The target is the ArsR family transcriptional regulator from Thermococcus peptonophilus.

Target sequence: MCNERQCKPPENAPPKWLRLRNFVRALRFQTRWLIIECIGEDSRSTNEIYDCLTKKGEQLTKSGLYYHLSELKNAGIIEVAGYIEDGAGAPEKLWKLKTKKIVINLVGEE

Starting binder, a nanobody numbered sequentially along its chain: QVQLVESGGGLVQPGGSLRLSCAASGFTISYGNMGWYRQAPGKQRELVARFIGRDDTEYADSVKGRFTISGDNAKNTVYLQMNSLKPEDTAVYYCNALYRLSRANPKLYDYWGQGTQVTVSS

Structure prediction before any mutation:
Amino acid sequence: MCNERQCKPPENAPPKWLRLRNFVRALRFQTRWLIIECIGEDSRSTNEIYDCLTKKGEQLTKSGLYYHLSELKNAGIIEVAGYIEDGAGAPEKLWKLKTKKIVINLVGEE
Amino acid sequence: QVQLVESGGGLVQPGGSLRLSCAASGFTISYGNMGWYRQAPGKQRELVARFIGRDDTEYADSVKGRFTISGDNAKNTVYLQMNSLKPEDTAVYYCNALYRLSRANPKLYDYWGQGTQVTVSS
């Protein structure tokens, strides 16, 4: 146990089973799979993802979408890919897939 | 039109320091995903350090603690501060930007500079 101000996290990379568990937790919601589909192999702004989800029949608030995007980012599945602007307003954050595959070898290479 | 120009390379002794610069035109660095890659002779180009949006950075494990990426929006320039240089850091260093041209096309395009040579030898 460590106290709040003196704690240093362990420096170890998580073991294979913990990495799998974290991916499963991030991807267990169908909405997050739909977000991945909406992003595809290129980039999408948050608004573009929202519109894509609406067309797919999802009923989600913008704050709900931000939460799902944050969870996918923290799991290492998506990342910020820059910003797009076309002169009208504040720059819009762009999202891309950080990985197209999750590969976990059950035996052998770690 | 996006253009990237690197400078600051050179010959340095092991343990020395260099600062690379990448002057960008055609977009501002606060809206780009910019970074530094390197390629040693006969090897694949590899990530050294990059911004991920405005707030996050990523470093290759081999350079963590020694190299620092930074930006200066007023000069539209990205820097790579390289400290404690080792012979294995010898490579051509390239600036890269990922940029989306328009709302009509979701594709991200890679833009690359010409590269600047860094040589670390005694």

The structures and outcomes described here are all computational predictions, not experimental measurements.

## Trial 1

Q: A variant carries Y to L at position 31, R to K at position 50 and R to Y at position 103. Is its predicted affinity enhanced over the template (the best design so far, here the starting nanobody)?

A: No, greatly diminished. In the template, binder Y31 lies against target Y83, E85 and P91. Binder R50 forms a salt bridge with target E79, as binder R103 does with target D86 and E92. Losing an aromatic ring and disturbing these charge pairs could all hurt, but the variant cannot be placed reliably on the target, so its contacts are unknown.

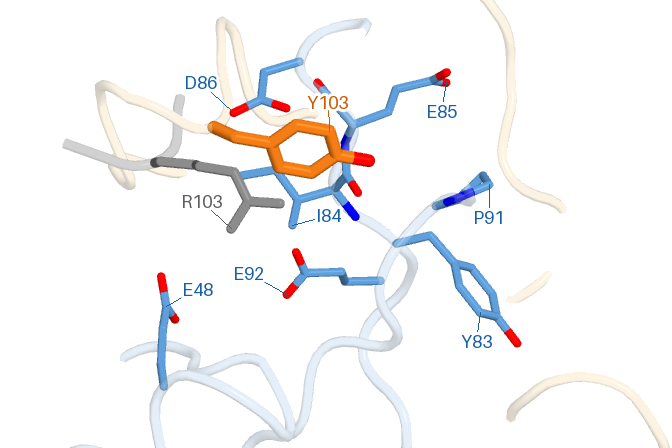
R to Y at position 103, overlaid on the template's pose, with the old side chain gray, the new one orange and target residues, including I84, D86 and E92, blue. These views use one predicted model apiece and draw its polar contacts as dashes; only those that persist from model to model count as bonds in the text.

## Trial 2

Q: Are N to I at position 33 and Y to I at position 99 likely to strengthen binding?

A: Yes, the predicted gain is large, and this variant becomes the template. Binder N33 only grazes target V80, A81 and G82, whereas I33 packs against all three, plausibly because a nonpolar side chain suits this nonpolar stretch of strand. Binder R103 also gains a hydrogen bond to the backbone of target E85. Position 99 makes no lasting contact either way, though it may contribute indirectly.

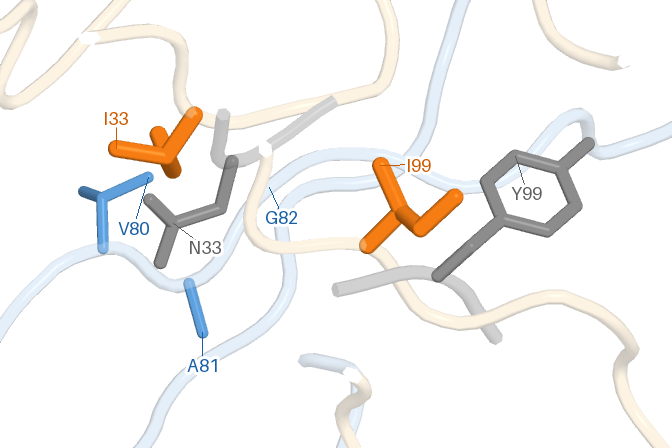
N to I at position 33 and Y to I at position 99, with target V80, A81 and G82.

## Trial 3

Q: Pick the word for binding after Y to V at position 31, I to Q at position 33 and L to Y at position 98: stronger or weaker?

A: Weaker, as modelled. Binder V31 keeps the backbone hydrogen bond with target Y83 but no longer reaches P91. Binder Q33 retains packing only with target A81, and binder R103 loses its bond to target E85. These losses seem to outweigh the new packing of binder Y98 against target K96.

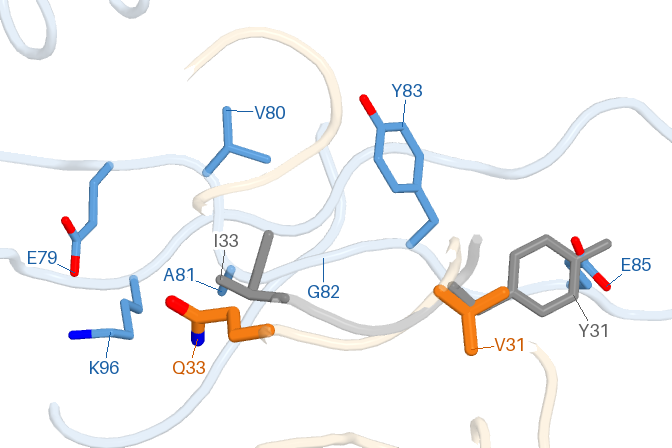
Y to V at position 31 and I to Q at position 33, with target V80, A81, Y83 and E85.

## Trial 4

Q: Good or bad for binding: R to K at position 100 with P to F at position 106?

A: Very bad, the prediction says. Binder R100 hydrogen-bonds to target S43, pairs with target E48 and rests against target I84 and L94. Binder P106 nestles against target D42 and R44 while its backbone bonds to target S43. Lysine keeps the charge but offers fewer hydrogen bonds, and phenylalanine lacks proline's backbone constraint. Either could matter; the variant has no dependable pose to inspect.

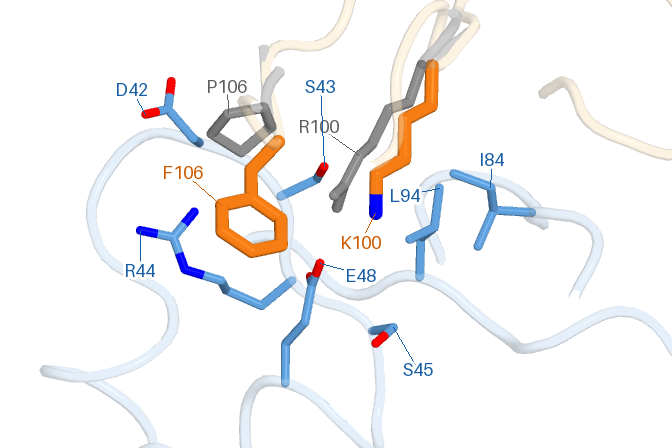
R to K at position 100 and P to F at position 106, overlaid on the template's pose, with target D42, S43, R44 and E48.

## Trial 5

Q: Does the variant with I to N at position 33 and T to I at position 57 show enhanced affinity over the template?

A: No, predicted affinity is sharply diminished. Binder N33 again only brushes target V80, A81 and G82, giving up the packing of I33. That is the visible loss, although position 57, which has no stable target contact before or after, may also play a part.

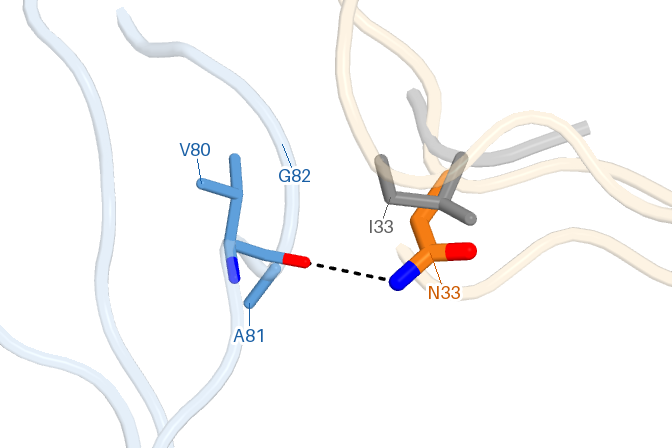
I to N at position 33, with target V80, A81 and G82.

## Trial 6

Q: Are P to L at position 106 and K to D at position 107 likely to strengthen binding?

A: No, they are expected to weaken it severely. No trustworthy pose emerges. Removing binder P106 may loosen the part of the CDR3 loop that meets target D42, S43 and R44. Binder K107 only skims target D42, but an aspartate there could repel that acidic residue.

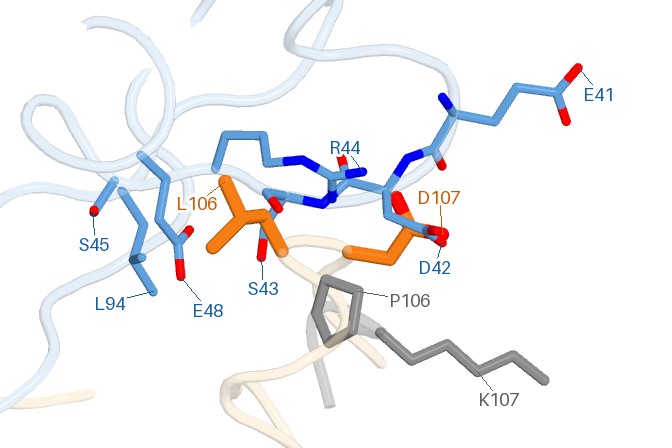
P to L at position 106 and K to D at position 107, overlaid on the template's pose, with target D42, S43 and R44.

## Trial 7

Q: Stronger or weaker: which describes binding with I to L at position 33 and L to T at position 98?

A: Much weaker, by prediction. Binder L33 still meets target A81 and G82 but misses V80, hinting that shape matters even between similar nonpolar side chains. Binder L98 lightly touches target A81 and K96, and T98 keeps only the first. These small differences do not fully explain so large a drop.

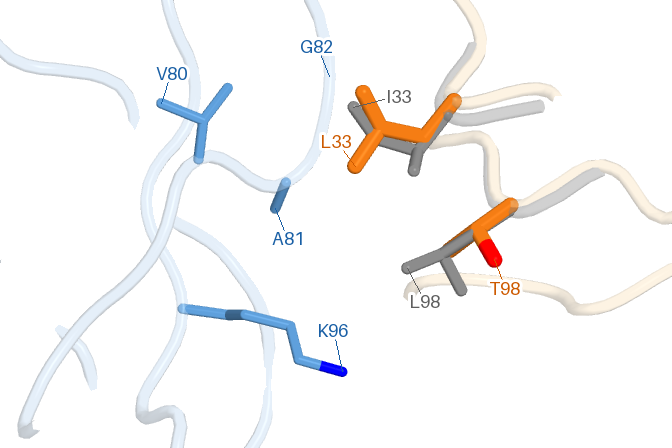
I to L at position 33 and L to T at position 98, with target V80, A81, G82 and K96.

## Trial 8

Q: Good or bad for binding: S to A at position 30, R to V at position 54 and R to V at position 100?

A: Bad, by a wide predicted margin. In the template, binder S30 grazes target Y83, while binder R54 packs against it and bonds to it through the backbone. Valine at position 100 cannot reproduce arginine's salt bridge to target E48. That is a plausible cost, but the variant's placement is uncertain and no mutation is isolated.

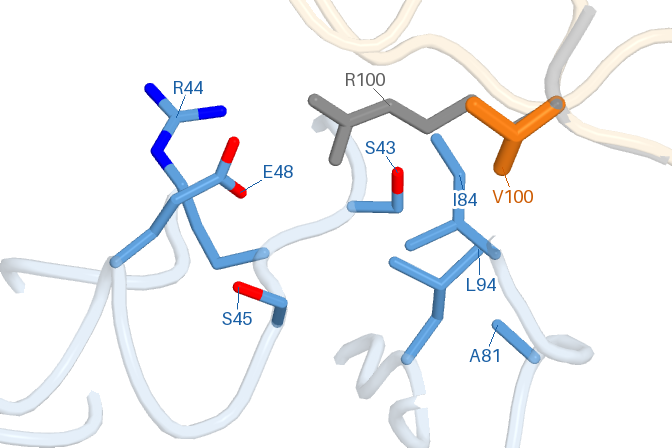
R to V at position 100, overlaid on the template's pose, with target S43, E48, I84 and L94.

## Trial 9

Q: Do R to Q at position 100 and R to K at position 103 enhance affinity over the template?

A: No, computed affinity is greatly diminished. Glutamine removes the charge with which binder R100 pairs with target E48. Lysine stays positive but may not match the reach of binder R103 across target I84, E85 and E92. Without a reliable pose, both explanations remain inferences.

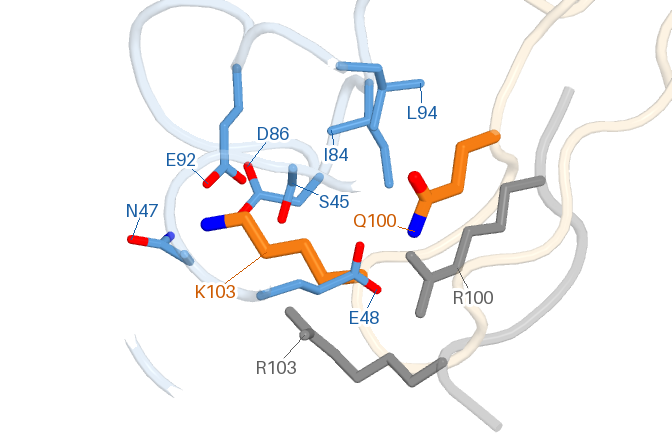
R to Q at position 100 and R to K at position 103, with target E48, I84, D86 and E92.

## Trial 10

Q: Is binding likely to be strengthened by R to E at position 50, K to Y at position 107 and L to Y at position 108?

A: No, it is predicted to be far weaker. The salt bridge from binder R50 to target E79 would give way to two facing negative charges. Tyrosine might also crowd the spot where binder L108 meets target S43, A81 and K96, while binder K107 has little contact to lose. The variant yields no convincing complex in which to check this.

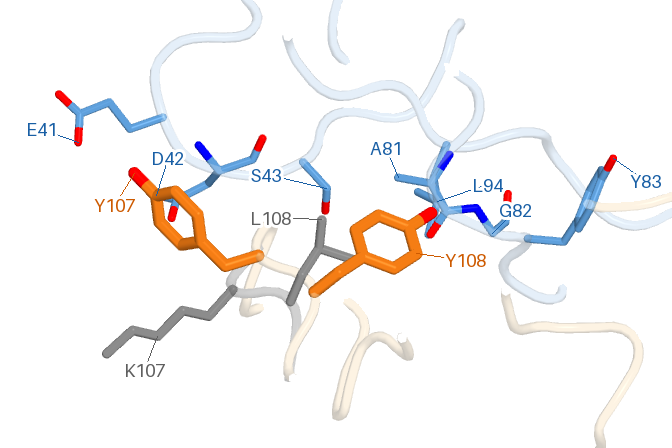
L to Y at position 108 and K to Y at position 107, overlaid on the template's pose, with target D42, S43 and A81.

## Trial 11

Q: Choose the word for binding after I to R at position 33 and R to K at position 100: stronger or weaker?

A: Far weaker, as computed. A long, charged side chain replaces binder I33 beside target V80, A81 and G82. Lysine may again fail to reproduce the bonds from binder R100 to target S43 and E48. The new contacts cannot be established, so the blame cannot be divided.

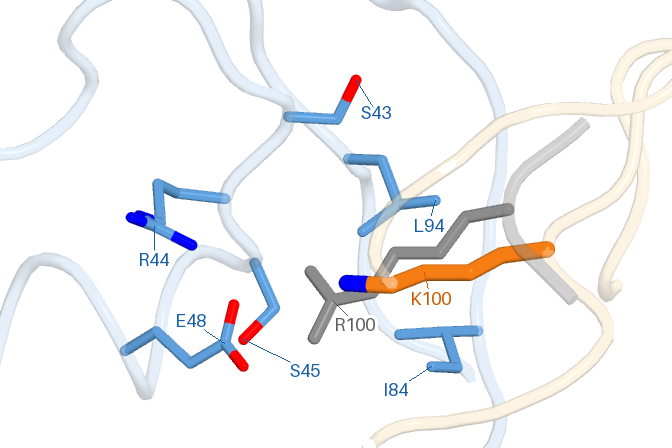
R to K at position 100, with target S43, E48, I84 and L94.

## Trial 12

Q: Good or bad for binding: S to N at position 30, R to Y at position 100 and L to W at position 108?

A: Bad, with a large predicted loss. Binder Y100 has no positive charge for target E48, and binder W108 may be too bulky for leucine's place against target S43, A81 and K96. Binder S30 has only a glancing contact to lose. How the variant would sit is unresolved.

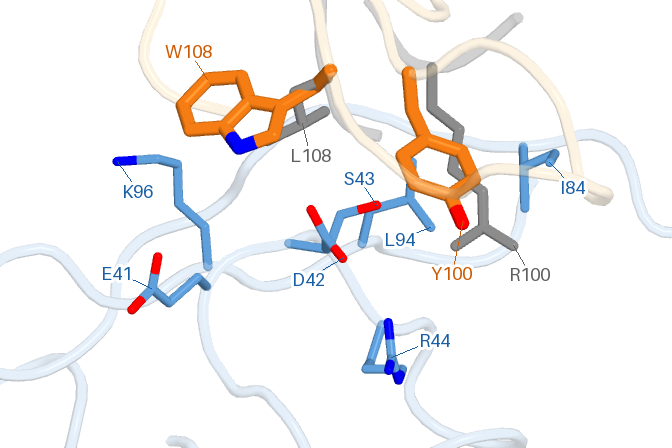
R to Y at position 100 and L to W at position 108, overlaid on the template's pose, with target S43, I84, L94 and K96.

## Trial 13

Q: Does the variant with G to A at position 32 and I to Y at position 99 show enhanced affinity over the template?

A: No, modelled affinity is diminished. Neither binder position touches the target consistently, before or after, so contacts do not explain the result. An effect on loop shape is possible.

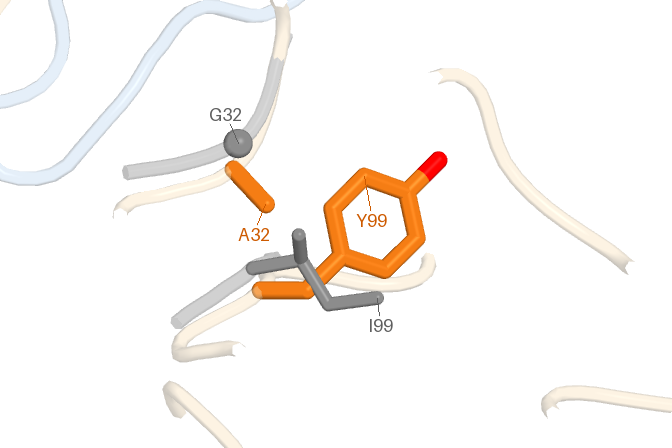
G to A at position 32 and I to Y at position 99, with no target residue near enough to draw.

## Trial 14

Q: Are R to K at position 100 and L to V at position 108 likely to strengthen binding?

A: No, a steep decline is predicted. Both mutations look conservative, yet the variant finds no credible pose. The shorter side chains may fall short of target E48 from position 100, and of target S43, A81 and K96 from position 108. All three K100 variants have fared very poorly, which casts suspicion on that shared mutation without isolating it.

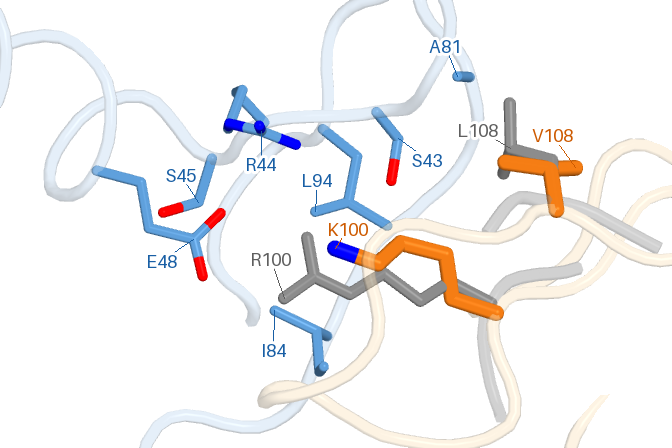
R to K at position 100 and L to V at position 108, overlaid on the template's pose, with target S43, E48, A81 and L94.

## Trial 15

Q: Stronger or weaker: which fits binding with I to T at position 33 and R to L at position 103?

A: Neither; it is predicted to be about equal, and the template stays. Binder T33 trades packing for a hydrogen bond to the backbone of target A81. Binder L103 lies against target I84 and D86 but loses arginine's links to target E85 and E92. Elsewhere, binder D56 gains a salt bridge with target K73. The gains and losses may cancel.

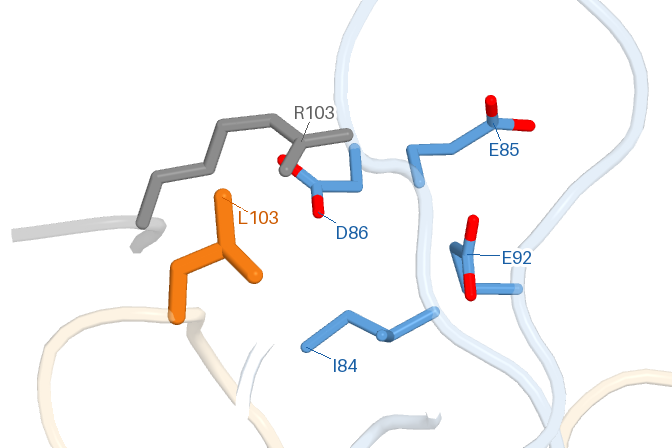
R to L at position 103, with target I84, E85, D86 and E92.

## Trial 16

Q: Good or bad for binding: G to A at position 32, I to N at position 33 and T to I at position 57?

A: Good, according to the prediction, and this variant becomes the template. Binder N33 now hydrogen-bonds to the backbone of target V80 and packs against A81. Binder I52 gains contact with target E79, and binder D56 pairs with target K73.

The much poorer variant of trial 5 differs only in lacking A32, so alanine makes the difference in this background, although it was part of a loss in trial 13. It has no steady target contact, and neither does I57. Being less flexible than glycine, it may hold the CDR1 loop where N33 can bond.

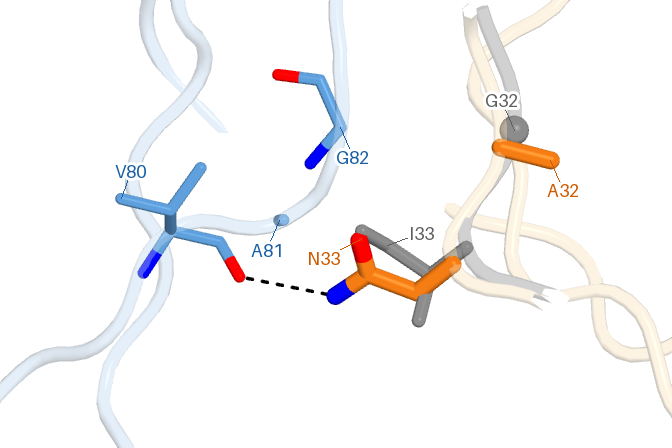
I to N at position 33 and G to A at position 32, with target V80, A81 and G82.

## Trial 17

Q: Is affinity enhanced over the template by Y to M at position 31, R to Q at position 100 and R to N at position 103?

A: No, expected affinity is heavily diminished. Neutral amides cannot replace the salt bridges from binder R100 to target E48, or from binder R103 to target D86 and E92. Methionine may also fit target Y83, E85 and P91 less well than binder Y31. The variant's pose is too uncertain to confirm these ideas.

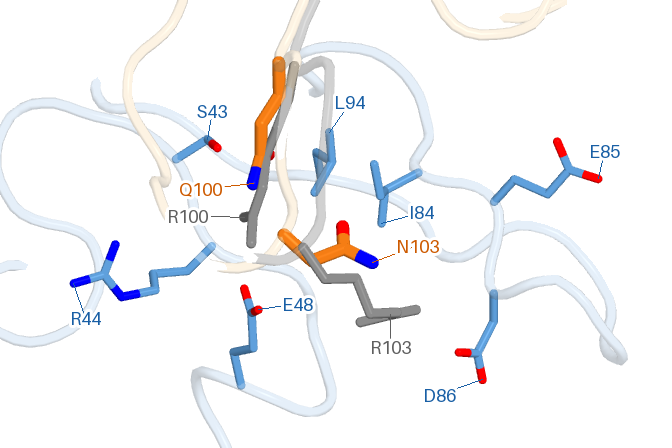
R to Q at position 100 and R to N at position 103, overlaid on the template's pose, with target S43, E48, I84 and D86.

## Trial 18

Q: Are S to T at position 30, N to R at position 33 and L to I at position 98 likely to strengthen binding?

A: No, they are predicted to weaken it greatly. Binder R33 keeps the contacts with target V80 and A81 and even adds a salt bridge to target E79. However, binder I52 loses its packing against that glutamate, and binder I98 loses leucine's contact with target K96, merely grazing A81. Position 30 still only skims target Y83. The contacts explain the drop only in part, and an extra salt bridge evidently guarantees no gain.

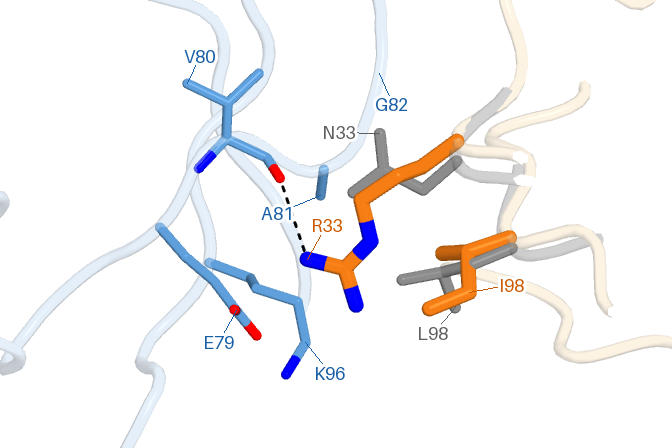
N to R at position 33 and L to I at position 98, with target E79, V80, A81 and K96.

## What the predictions favor

The best design overall comes from trial 16: QVQLVESGGGLVQPGGSLRLSCAASGFTISYANMGWYRQAPGKQRELVARFIGRDDIEYADSVKGRFTISGDNAKNTVYLQMNSLKPEDTAVYYCNALIRLSRANPKLYDYWGQGTQVTVSS

It is predicted to bind far better than the starting nanobody, with a confidently modelled interface. It carries G to A at position 32, T to I at position 57 and Y to I at position 99, while position 33 is back to asparagine. None of the three new side chains contacts the target steadily, so the benefit is probably indirect.

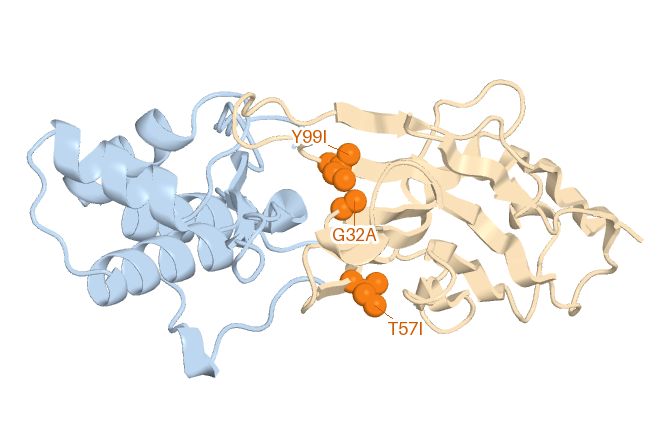
The final complex, with the target pale blue, the binder pale orange and side chains that differ from the start as orange spheres.

The predictions favor positive side chains facing the target's acidic residues: binder R100 at target E48, binder R50 at target E79, and binder R103 at target D86 and E92. Binder D56 supplies the opposite pairing with target K73. Every variant replacing R100 fares far worse, though always alongside other mutations. Position 103 seems more forgiving, since leucine is tolerated together with T33.

Along the target strand from V80 to Y83, the favored binder has aromatic Y31 and long R54 against target Y83. Position 33 does best as isoleucine for packing or, when A32 accompanies it, as asparagine for a hydrogen bond to the target backbone. In CDR3, the favored binder keeps rigid P106 against target D42 to R44, with leucines at positions 98 and 108 against target K96.

The combinations to avoid are those that replace R100 (even with lysine), alter R50, remove P106, swap either leucine or put arginine at position 33. Because a residue's predicted value can depend on its neighbor, binder positions 32 and 33 are best chosen together.